Residue changes in a minibinder against a Rhodobacterales YHS domain-containing protein

Target, the YHS domain-containing protein (possibly one domain of it): MKHLILGAVCALAMAFGSTTVQAADDYTDHVVNSTSRGLAMDGFDPVAYFVEGKPAKGNQAFRADHKGRTWLFASTKNRNTFLAAPDSYAPQNNGWCAWAVAHGYAAEVDFIDGWFIAEDKLYVTWSADVKERFLKDKDALLAQSQANWDNVHAGLQDGSVKFVAHSQRPNLGFIHPQQLPES

Starting binder: MSVLEELARRLRELEEEIGDDDEPDEMDPAEALAFILGSIRKALANPSKSDEDKIDDILIHAKHALSMLSGKSAKAVLRATLRELRRRGVDA

Computed backbone of the complex, before any changes:
Amino acid sequence: MKHLILGAVCALAMAFGSTTVQAADDYTDHVVNSTSRGLAMDGFDPVAYFVEGKPAKGNQAFRADHKGRTWLFASTKNRNTFLAAPDSYAPQNNGWCAWAVAHGYAAEVDFIDGWFIAEDKLYVTWSADVKERFLKDKDALLAQSQANWDNVHAGLQDGSVKFVAHSQRPNLGFIHPQQLPES
Amino acid sequence: MSVLEELARRLRELEEEIGDDDEPDEMDPAEALAFILGSIRKALANPSKSDEDKIDDILIHAKHALSMLSGKSAKAVLRATLRELRRRGVDA
């Protein structure tokens, strides 16, 4: 019955079509840092940071569902690696900025220049500069982010914690470092 | 130079980098001000950090809050922050 119930719910949702806002259409909760369409890590491959030591954009051909979000991978091998041990590769803090979580709030991140691996776990931060500030006080800030995560998670779930969006708006006069310089 | 004087100098530099646009705010400017002032109080209360680290932490929090505001609102919040720093410097 469990398999049939889960299958029936999915099938029923697809049979009705329209209300299958189907976890993939728009994501309004912010428990996982994802696009509004439910794409985790803006489509960056979480395994690539470990096996290639650098960011890689995932491909729609290689995807998986995890934590109610879509994850993309640069290869079938990376997807299979992830599926065998998702918690080993998924970023800590559900992909929110480790700096912000260490200080009790959530912020978007730079998946290209704001990542690091510590204690065999992937962390992401707002920018390269925030990453460097974090690493200068790494042990204390890791402990703080771990201590704060349950509260930040609950606050994202109930809306009492706001997340800070990357400002790409020219109206601020300063821009997240990886948005500079434009060619 | 005291930590408050150096912070004020760095915030003035940040203000000079902010444009004058009037786009809608994504955060209440009063909440942004409270967030920045709270981060200043928390950083100054931490005896285990150098003055340089305190300033760097405060500037990161300020940039996070200001990124949610129009240029006009961000400048207003920075100016209000600077007024509060002057009060503390006068009281010191």
């Amino acid at each position: 019955m469990k398999h049939l119930i889960l299958g029936a719910v999915c099938a029923l949702a697809m049979a009705f079509g329209s209300t299958t806002v189907q976890a993939a259409d728009d994501y309004t909760d912010h428990v996982v840092n994802s696009t509004s369409r439910g794409l985790a890590m803006d489509g960056f491959d979480p395994v690539a940071y470990f096996v290639e030591g650098k960011p890689a954009k995932g491909n729609q051909a290689f995807r998986a569902d995890h934590k109610g979000r879509t994850w993309l991978f640069a290869s079938t091998k990376n997807r299979n690696t992830f599926l065998a041990a998702p918690d080993s590769y998924a970023p800590q803090n559900n992909g929110w900025c480790a700096w912000a979580v260490a200080h009790g709030y959530a912020a978007e991140v730079d998946f290209i220049d704001g990542w690091f691996i510590a204690e065999d776990k992937l962390y992401v931060t707002w920018s390269a500069d925030v990453k460097e500030r974090f690493l200068k006080d790494k042990d204390a800030l890791l402990a703080q982010s771990q201590a704060n995560w349950d509260n930040v998670h609950a606050g994202l779930q109930d809306g009492s914690v706001k997340f800070v969006a990357h400002s790409q708006r020219p109206n601020l006069g300063f821009i997240h470092p990886q948005q500079l310089p434009e060619s | 130079m005291s930590v408050l004087e150096e912070l004020a100098r760095r915030l003035r530099e940040l203000e000079e980098e902010i444009g004058d646009d009037d786009e809608p705010d994504e955060m209440d400017p009063a909440e942004a001000l409270a967030f920045i002032l709270g981060s200043i109080r928390k950083a100054l209360a931490n005896p285990s950090k150098s003055d340089e680290d305190k300033i760097d932490d405060i500037l990161i929090h300020a940039k996070h809050a200001l990124s949610m505001l129009s240029g006009k609102s961000a400048k207003a919040v920075l100016r209000a922050t600077l007024r509060e720093l002057r009060r503390r410097g006068v009281d010191a």

All structures and binding effects described here were computed, and none was measured.

Trial 1. D21E and H61Y were made together. Binder Asp21, in a loop, had no steady target contact, while His61, in helix 3, lay against target Trp99, His103 and Tyr105 and hydrogen-bonded to Tyr105. The variant greatly underperformed the starting design in silico and was dropped. No reliable binding pose emerged. Tyrosine may have been too bulky among those rings, although the two changes were not separated.

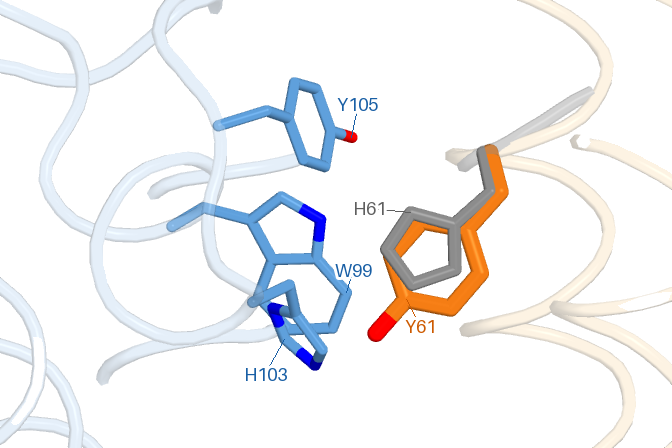
H61Y near target Trp99, His103 and Tyr105, overlaid on the earlier pose, with the old side chain gray, the new one orange and target residues blue. Throughout, dashed lines are the polar contacts of just the one model drawn; the text follows the consensus of the predictions, so the two can differ.

Trial 2. H64Y replaced a helix 3 histidine that touched target Trp99, Tyr105, Trp126 and Val164 and hydrogen-bonded to Tyr105. In silico it underperformed by a wide margin, so the starting design stayed the running best. Its placement on the target was uncertain. Histidine's compact ring and hydrogen-bonding geometry probably fitted this site in a way tyrosine could not copy.

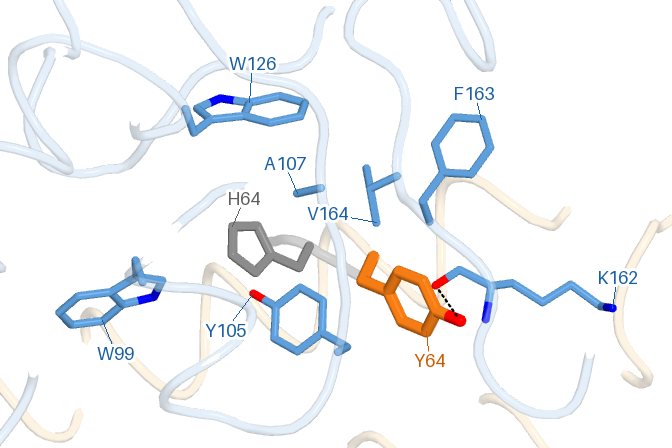
H64Y among target Trp99, Tyr105, Trp126 and Val164.

Trial 3. K49Y changed a binder loop lysine whose positive charge sat close to that of target Arg133. The variant underperformed in silico and was set aside. It had no dependable pose. Removing a like-charge pair might have been expected to help, and the contacts did not explain the loss.

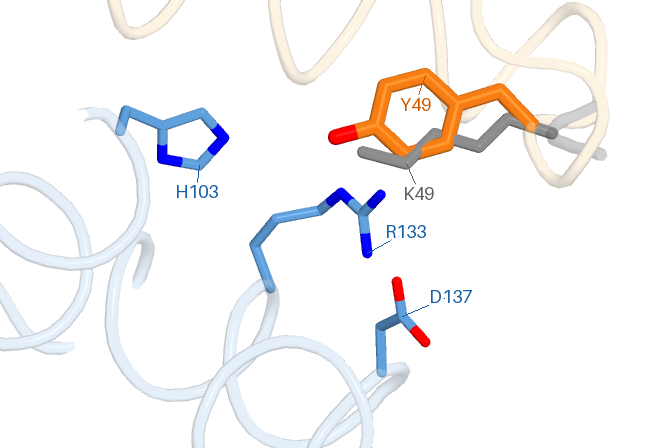
K49Y near target His103, Arg133 and Asp137, overlaid on the earlier pose.

Trial 4. D53E lengthened a helix 3 aspartate that rested on target Arg133 and formed a salt bridge with Lys136. This change underperformed the running best in silico and was not kept. Glu53 still touched Arg133, but the Lys136 bridge was gone, while binder Lys49 gained one with target Asp137. The extra methylene probably moved the carboxylate out of register with Lys136.

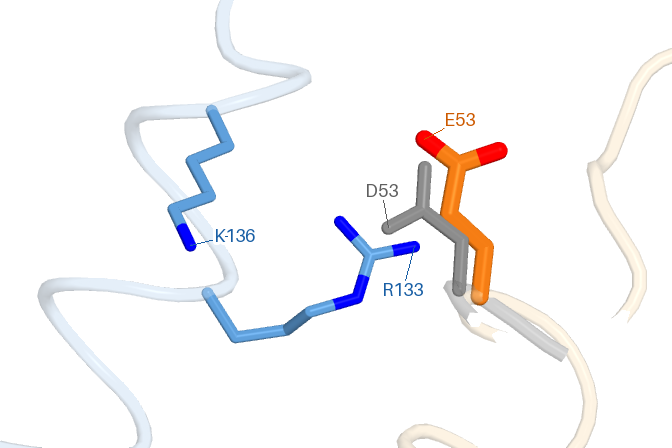
D53E beside target Arg133 and Lys136.

Trial 5. M27I was paired with D56E. Binder Met27, in a loop, had no persistent contact, and Asp56, in helix 3, only grazed target Arg133. Together the changes greatly outperformed the starting design in silico, and both entered the new running best.

Ile27 lay against target Lys162, and Glu56 against Arg133. Elsewhere, binder Lys49 met target Asp137, Asp53 gained a backbone hydrogen bond with Arg133, and His61 switched its hydrogen bond from Tyr105 to Trp99. Glutamate's longer reach and isoleucine's nonpolar contact with the lysine may both have helped, but neither could be credited alone.

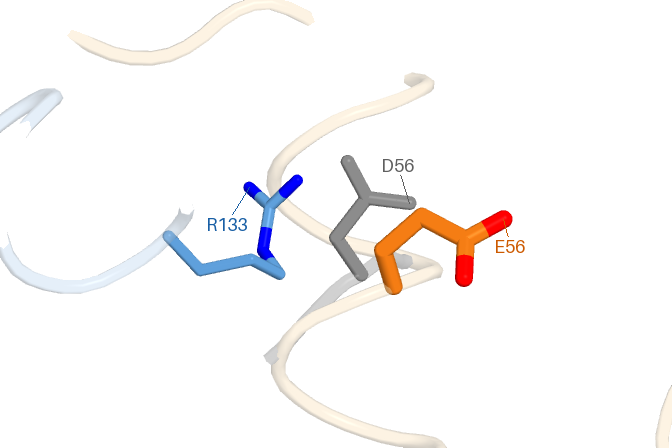
D56E beside target Arg133.

Trial 6. K63Q removed the charge from a helix 3 lysine that only brushed target Phe174. The variant heavily underperformed the running best in silico and was discarded. The prediction could not settle on a pose. So light a contact did not account for so large a loss.

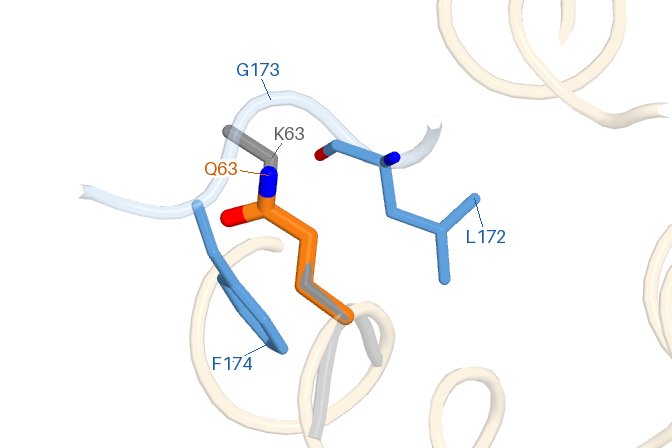
K63Q near target Leu172, Gly173 and Phe174, overlaid on the earlier pose.

Trial 7. I18T altered a binder loop isoleucine that leaned on target Leu172. It underperformed in silico, and Ile18 was retained. Thr18 still reached Leu172, and binder Leu66 now touched it too. The smaller, more polar threonine was probably a poorer partner for a leucine side chain.

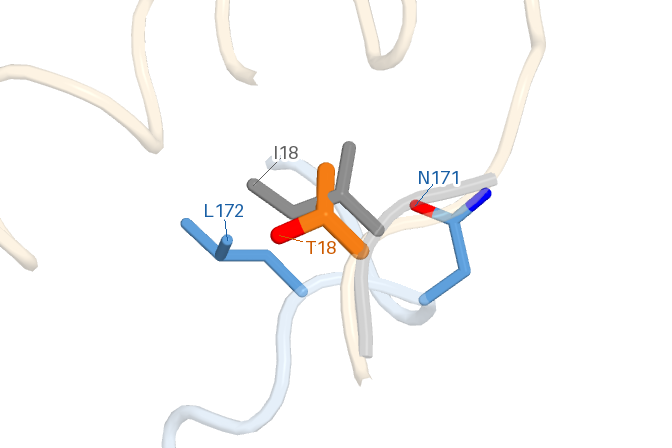
I18T beside target Asn171 and Leu172.

Trial 8. H61L replaced the helix 3 histidine that now hydrogen-bonded to target Trp99 and sat against Trp99, His103 and Tyr105. In silico the variant outperformed the running best and took its place. Leu61 kept the same neighbours without the hydrogen bond. Binder Met68 gained contact with target Gln168, while Asp53 lost its packing against Arg133. A moderately sized nonpolar side chain seemed to suit these rings, perhaps because it covered them without burying polar atoms.

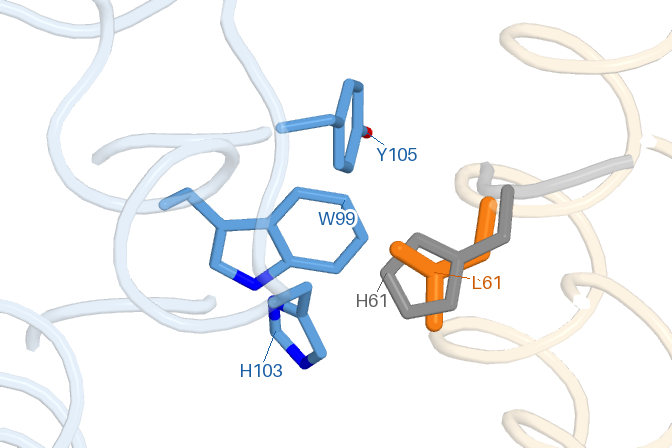
H61L among target Trp99, His103 and Tyr105.

Trial 9. D57V changed a helix 3 aspartate that lay against target Trp99 and formed a salt bridge with Arg133. The result underperformed sharply in silico and was rejected. No trustworthy pose was found. Valine was similar in size but uncharged, which pointed to the lost salt bridge as a likely cause.

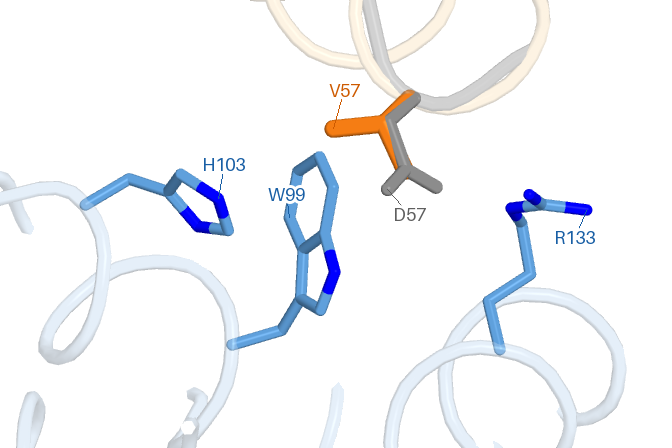
D57V near target Trp99, His103 and Arg133, overlaid on the earlier pose.

Trial 10. I60R replaced a helix 3 isoleucine nestled against target Trp99 and Val130. It greatly underperformed in silico, leaving the running best unchanged. The binder could not be placed with confidence. A long, charged side chain was probably ill suited to this nonpolar patch, and target Arg133 nearby may have repelled it.

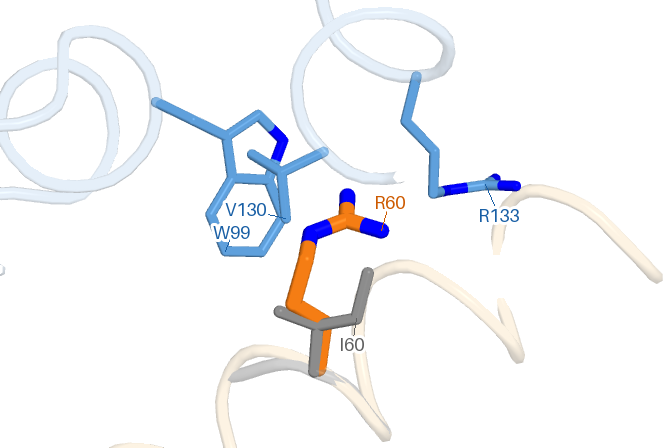
I60R near target Trp99, Val130 and Arg133, overlaid on the earlier pose.

Trial 11. H64M was applied to the helix 3 histidine, which in the running best hydrogen-bonded to target Tyr105 and touched Tyr105, Trp126, Val164 and Phe174. The variant underperformed badly in silico and was dropped. Its pose was unreliable. With both tyrosine and methionine faring poorly, the site appeared to prefer histidine's particular combination of shape and polarity.

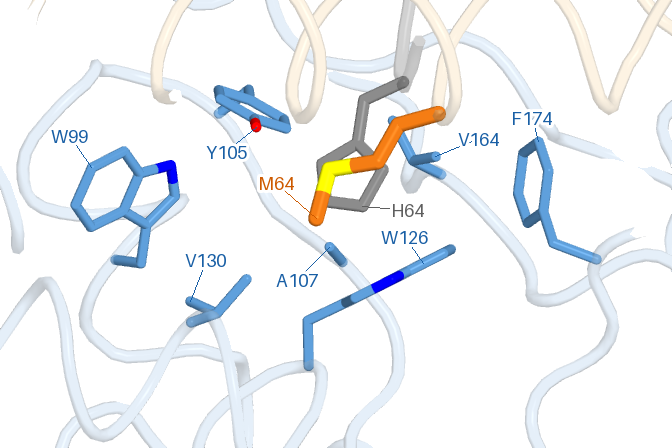
H64M among target Trp99, Tyr105, Trp126, Val164 and Phe174.

Trial 12. D57Y and S67W put large aromatic side chains into helix 3. Binder Asp57 had touched target Trp99 and paired with Arg133, and Ser67 had rested against Gln168 and Phe174. In silico the pair greatly underperformed, and neither change was kept. No convincing pose resulted. Losing the salt bridge may have been enough, as with valine, so the effect of Trp67 remained unknown.

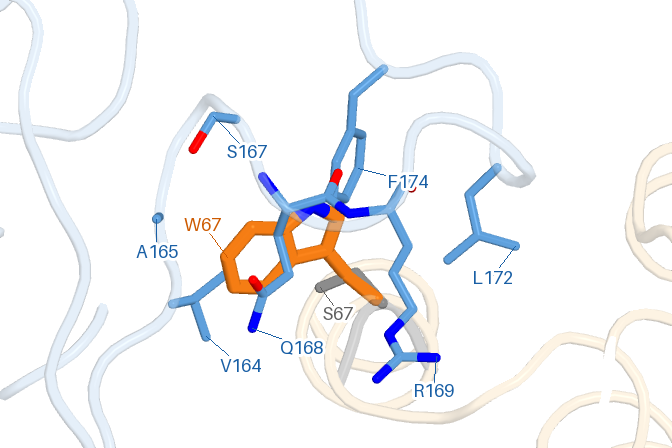
S67W near target Val164, Gln168, Arg169 and Phe174, overlaid on the earlier pose.

Trial 13. D57S put a small polar residue in place of the aspartate that met target Trp99 and Arg133. It underperformed the running best in silico by a large margin and was set aside. The pose was again undetermined. A neutral hydroxyl apparently could not stand in for a carboxylate facing arginine.

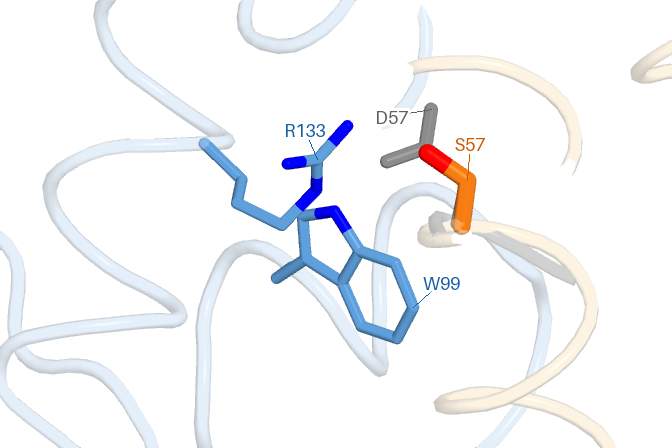
D57S near target Trp99 and Arg133, overlaid on the earlier pose.

Trial 14. I18M was combined with L61Y. Binder Ile18 had contacted target Leu172 from its loop, and Leu61 had sat against Trp99, His103 and Tyr105. The combination strongly underperformed in silico and was discarded. It yielded no credible pose. Both variants carrying Tyr61 had now fared poorly, consistent with crowding, but each included another change that could have contributed.

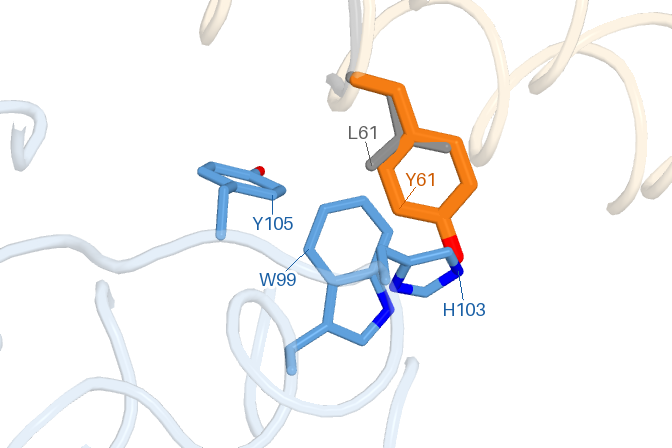
L61Y near target Trp99, His103 and Tyr105, overlaid on the earlier pose.

Trial 15. D57G removed the side chain that touched target Trp99 and bridged to Arg133. In silico this variant underperformed severely, and Asp57 stayed. No pose could be assigned with confidence. Glycine may have weakened helix 3, but the simplest reading of valine, tyrosine, serine and glycine together was that all lacked the negative charge.

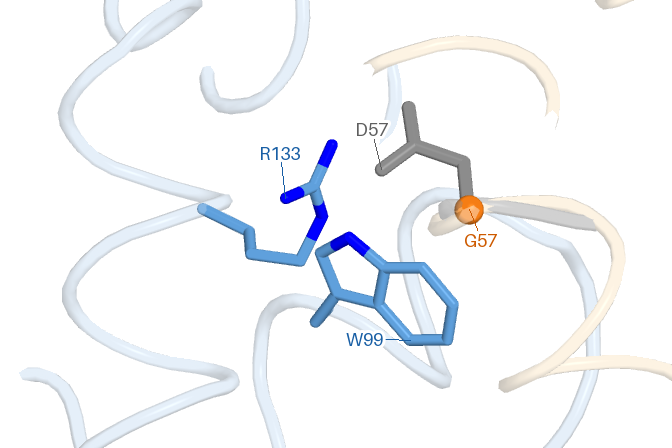
D57G near target Trp99 and Arg133, overlaid on the earlier pose.

Trial 16. L61D and H64M were made together in helix 3. Binder Leu61 had lain against target Trp99, His103 and Tyr105, while His64 had hydrogen-bonded to Tyr105 and also touched Trp126, Val164 and Phe174. The variant underperformed in silico and was not carried forward.

Asp61 hydrogen-bonded to Trp99 and Tyr105 and touched His103. Met64 kept the histidine's neighbours and added target Ala107 but made no hydrogen bond, and binder Asp53 regained its packing against Arg133. The loss was smaller than with H64M alone, so Asp61 may have partly compensated by giving Tyr105 another polar partner.

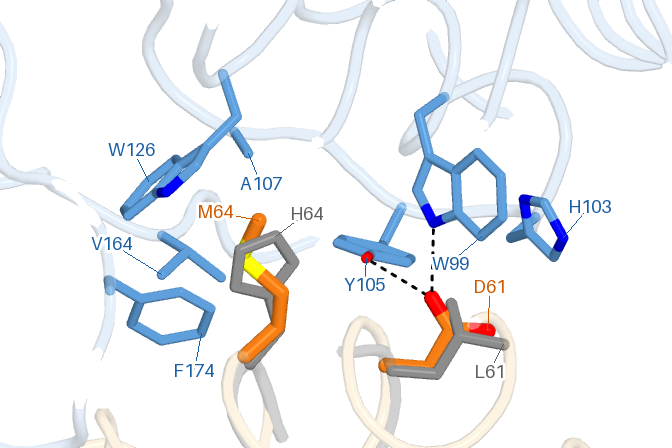
L61D and H64M among target Trp99, His103, Tyr105, Trp126, Val164 and Phe174.

Trial 17. E17R accompanied S67T. Binder Glu17, in helix 1, only skimmed target Asn171 and Leu172, and Ser67, in helix 3, rested on Gln168 and Phe174. The variant roughly matched the running best in silico and did not replace it. Arg17 lightly touched target Leu172 and Gly173, and Thr67 made a backbone hydrogen bond with Arg169. Binder Asp53 packed against Arg133 again, while Met68 lost Gln168. These small gains and losses may have cancelled out.

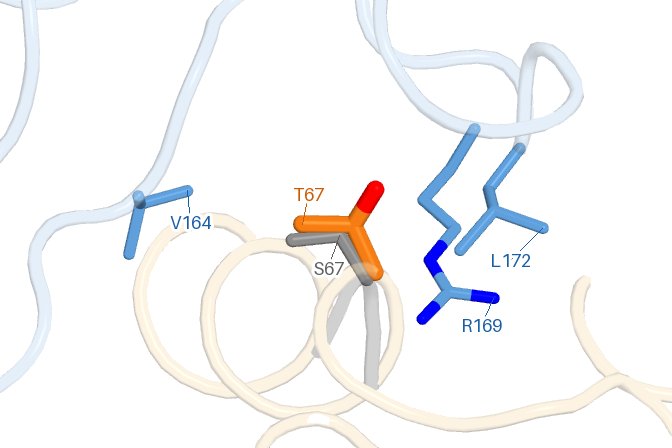
S67T near target Val164, Arg169 and Leu172, with the old binder overlaid on the new pose.

The best design overall came from trial 8 and carried M27I, D56E and H61L. It greatly outperformed the starting design in silico, with a confidently predicted interface.

Final binder: MSVLEELARRLRELEEEIGDDDEPDEIDPAEALAFILGSIRKALANPSKSDEDKIEDILILAKHALSMLSGKSAKAVLRATLRELRRRGVDA

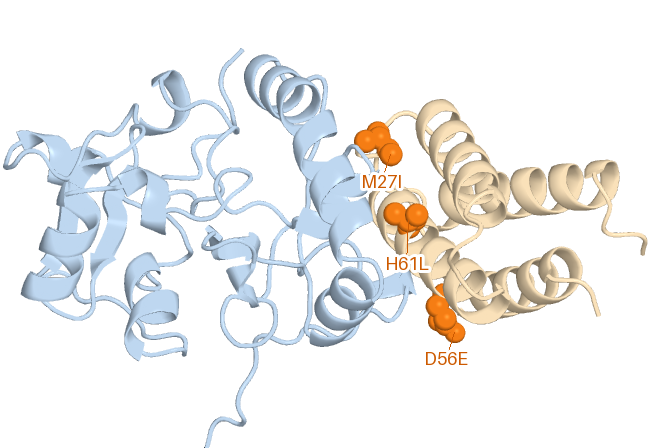
The whole final complex, with the target pale blue, the binder pale orange and side chains that differ from the start as orange spheres.

The predictions favored a binder whose helix 3 met the target's aromatic patch with closely fitting side chains. That meant a nonpolar isoleucine at binder position 60 against target Trp99 and Val130, and leucine at 61 against Trp99, His103 and Tyr105. Position 64 preferred histidine, hydrogen-bonded to Tyr105 and flanked by Trp126, Val164 and Phe174.

Beside that patch, the predictions favored acidic binder residues around target Arg133 and Lys136. Asp57 tolerated none of the neutral replacements tried, position 53 preferred the shorter aspartate, and Glu56 packed against Arg133. Around the edges, binder Ile18 covered target Leu172, and Ile27, introduced together with Glu56, met Lys162. Binder Lys49 paired with target Asp137, and Lys63 mattered more than its modest contact with Phe174 suggested. Binder Asp21, Phe35 and Met68 also met target Arg169, Tyr105 and Val164 respectively, though their individual worth was not tested.

The changes to avoid, by these predictions, were loss of the charge at binder position 57, glutamate at 53, arginine at 60, tyrosine or methionine at 64, threonine at 18, tyrosine at 49 and glutamine at 63. Tyrosine at 61 was also suspect, though it was never tried alone.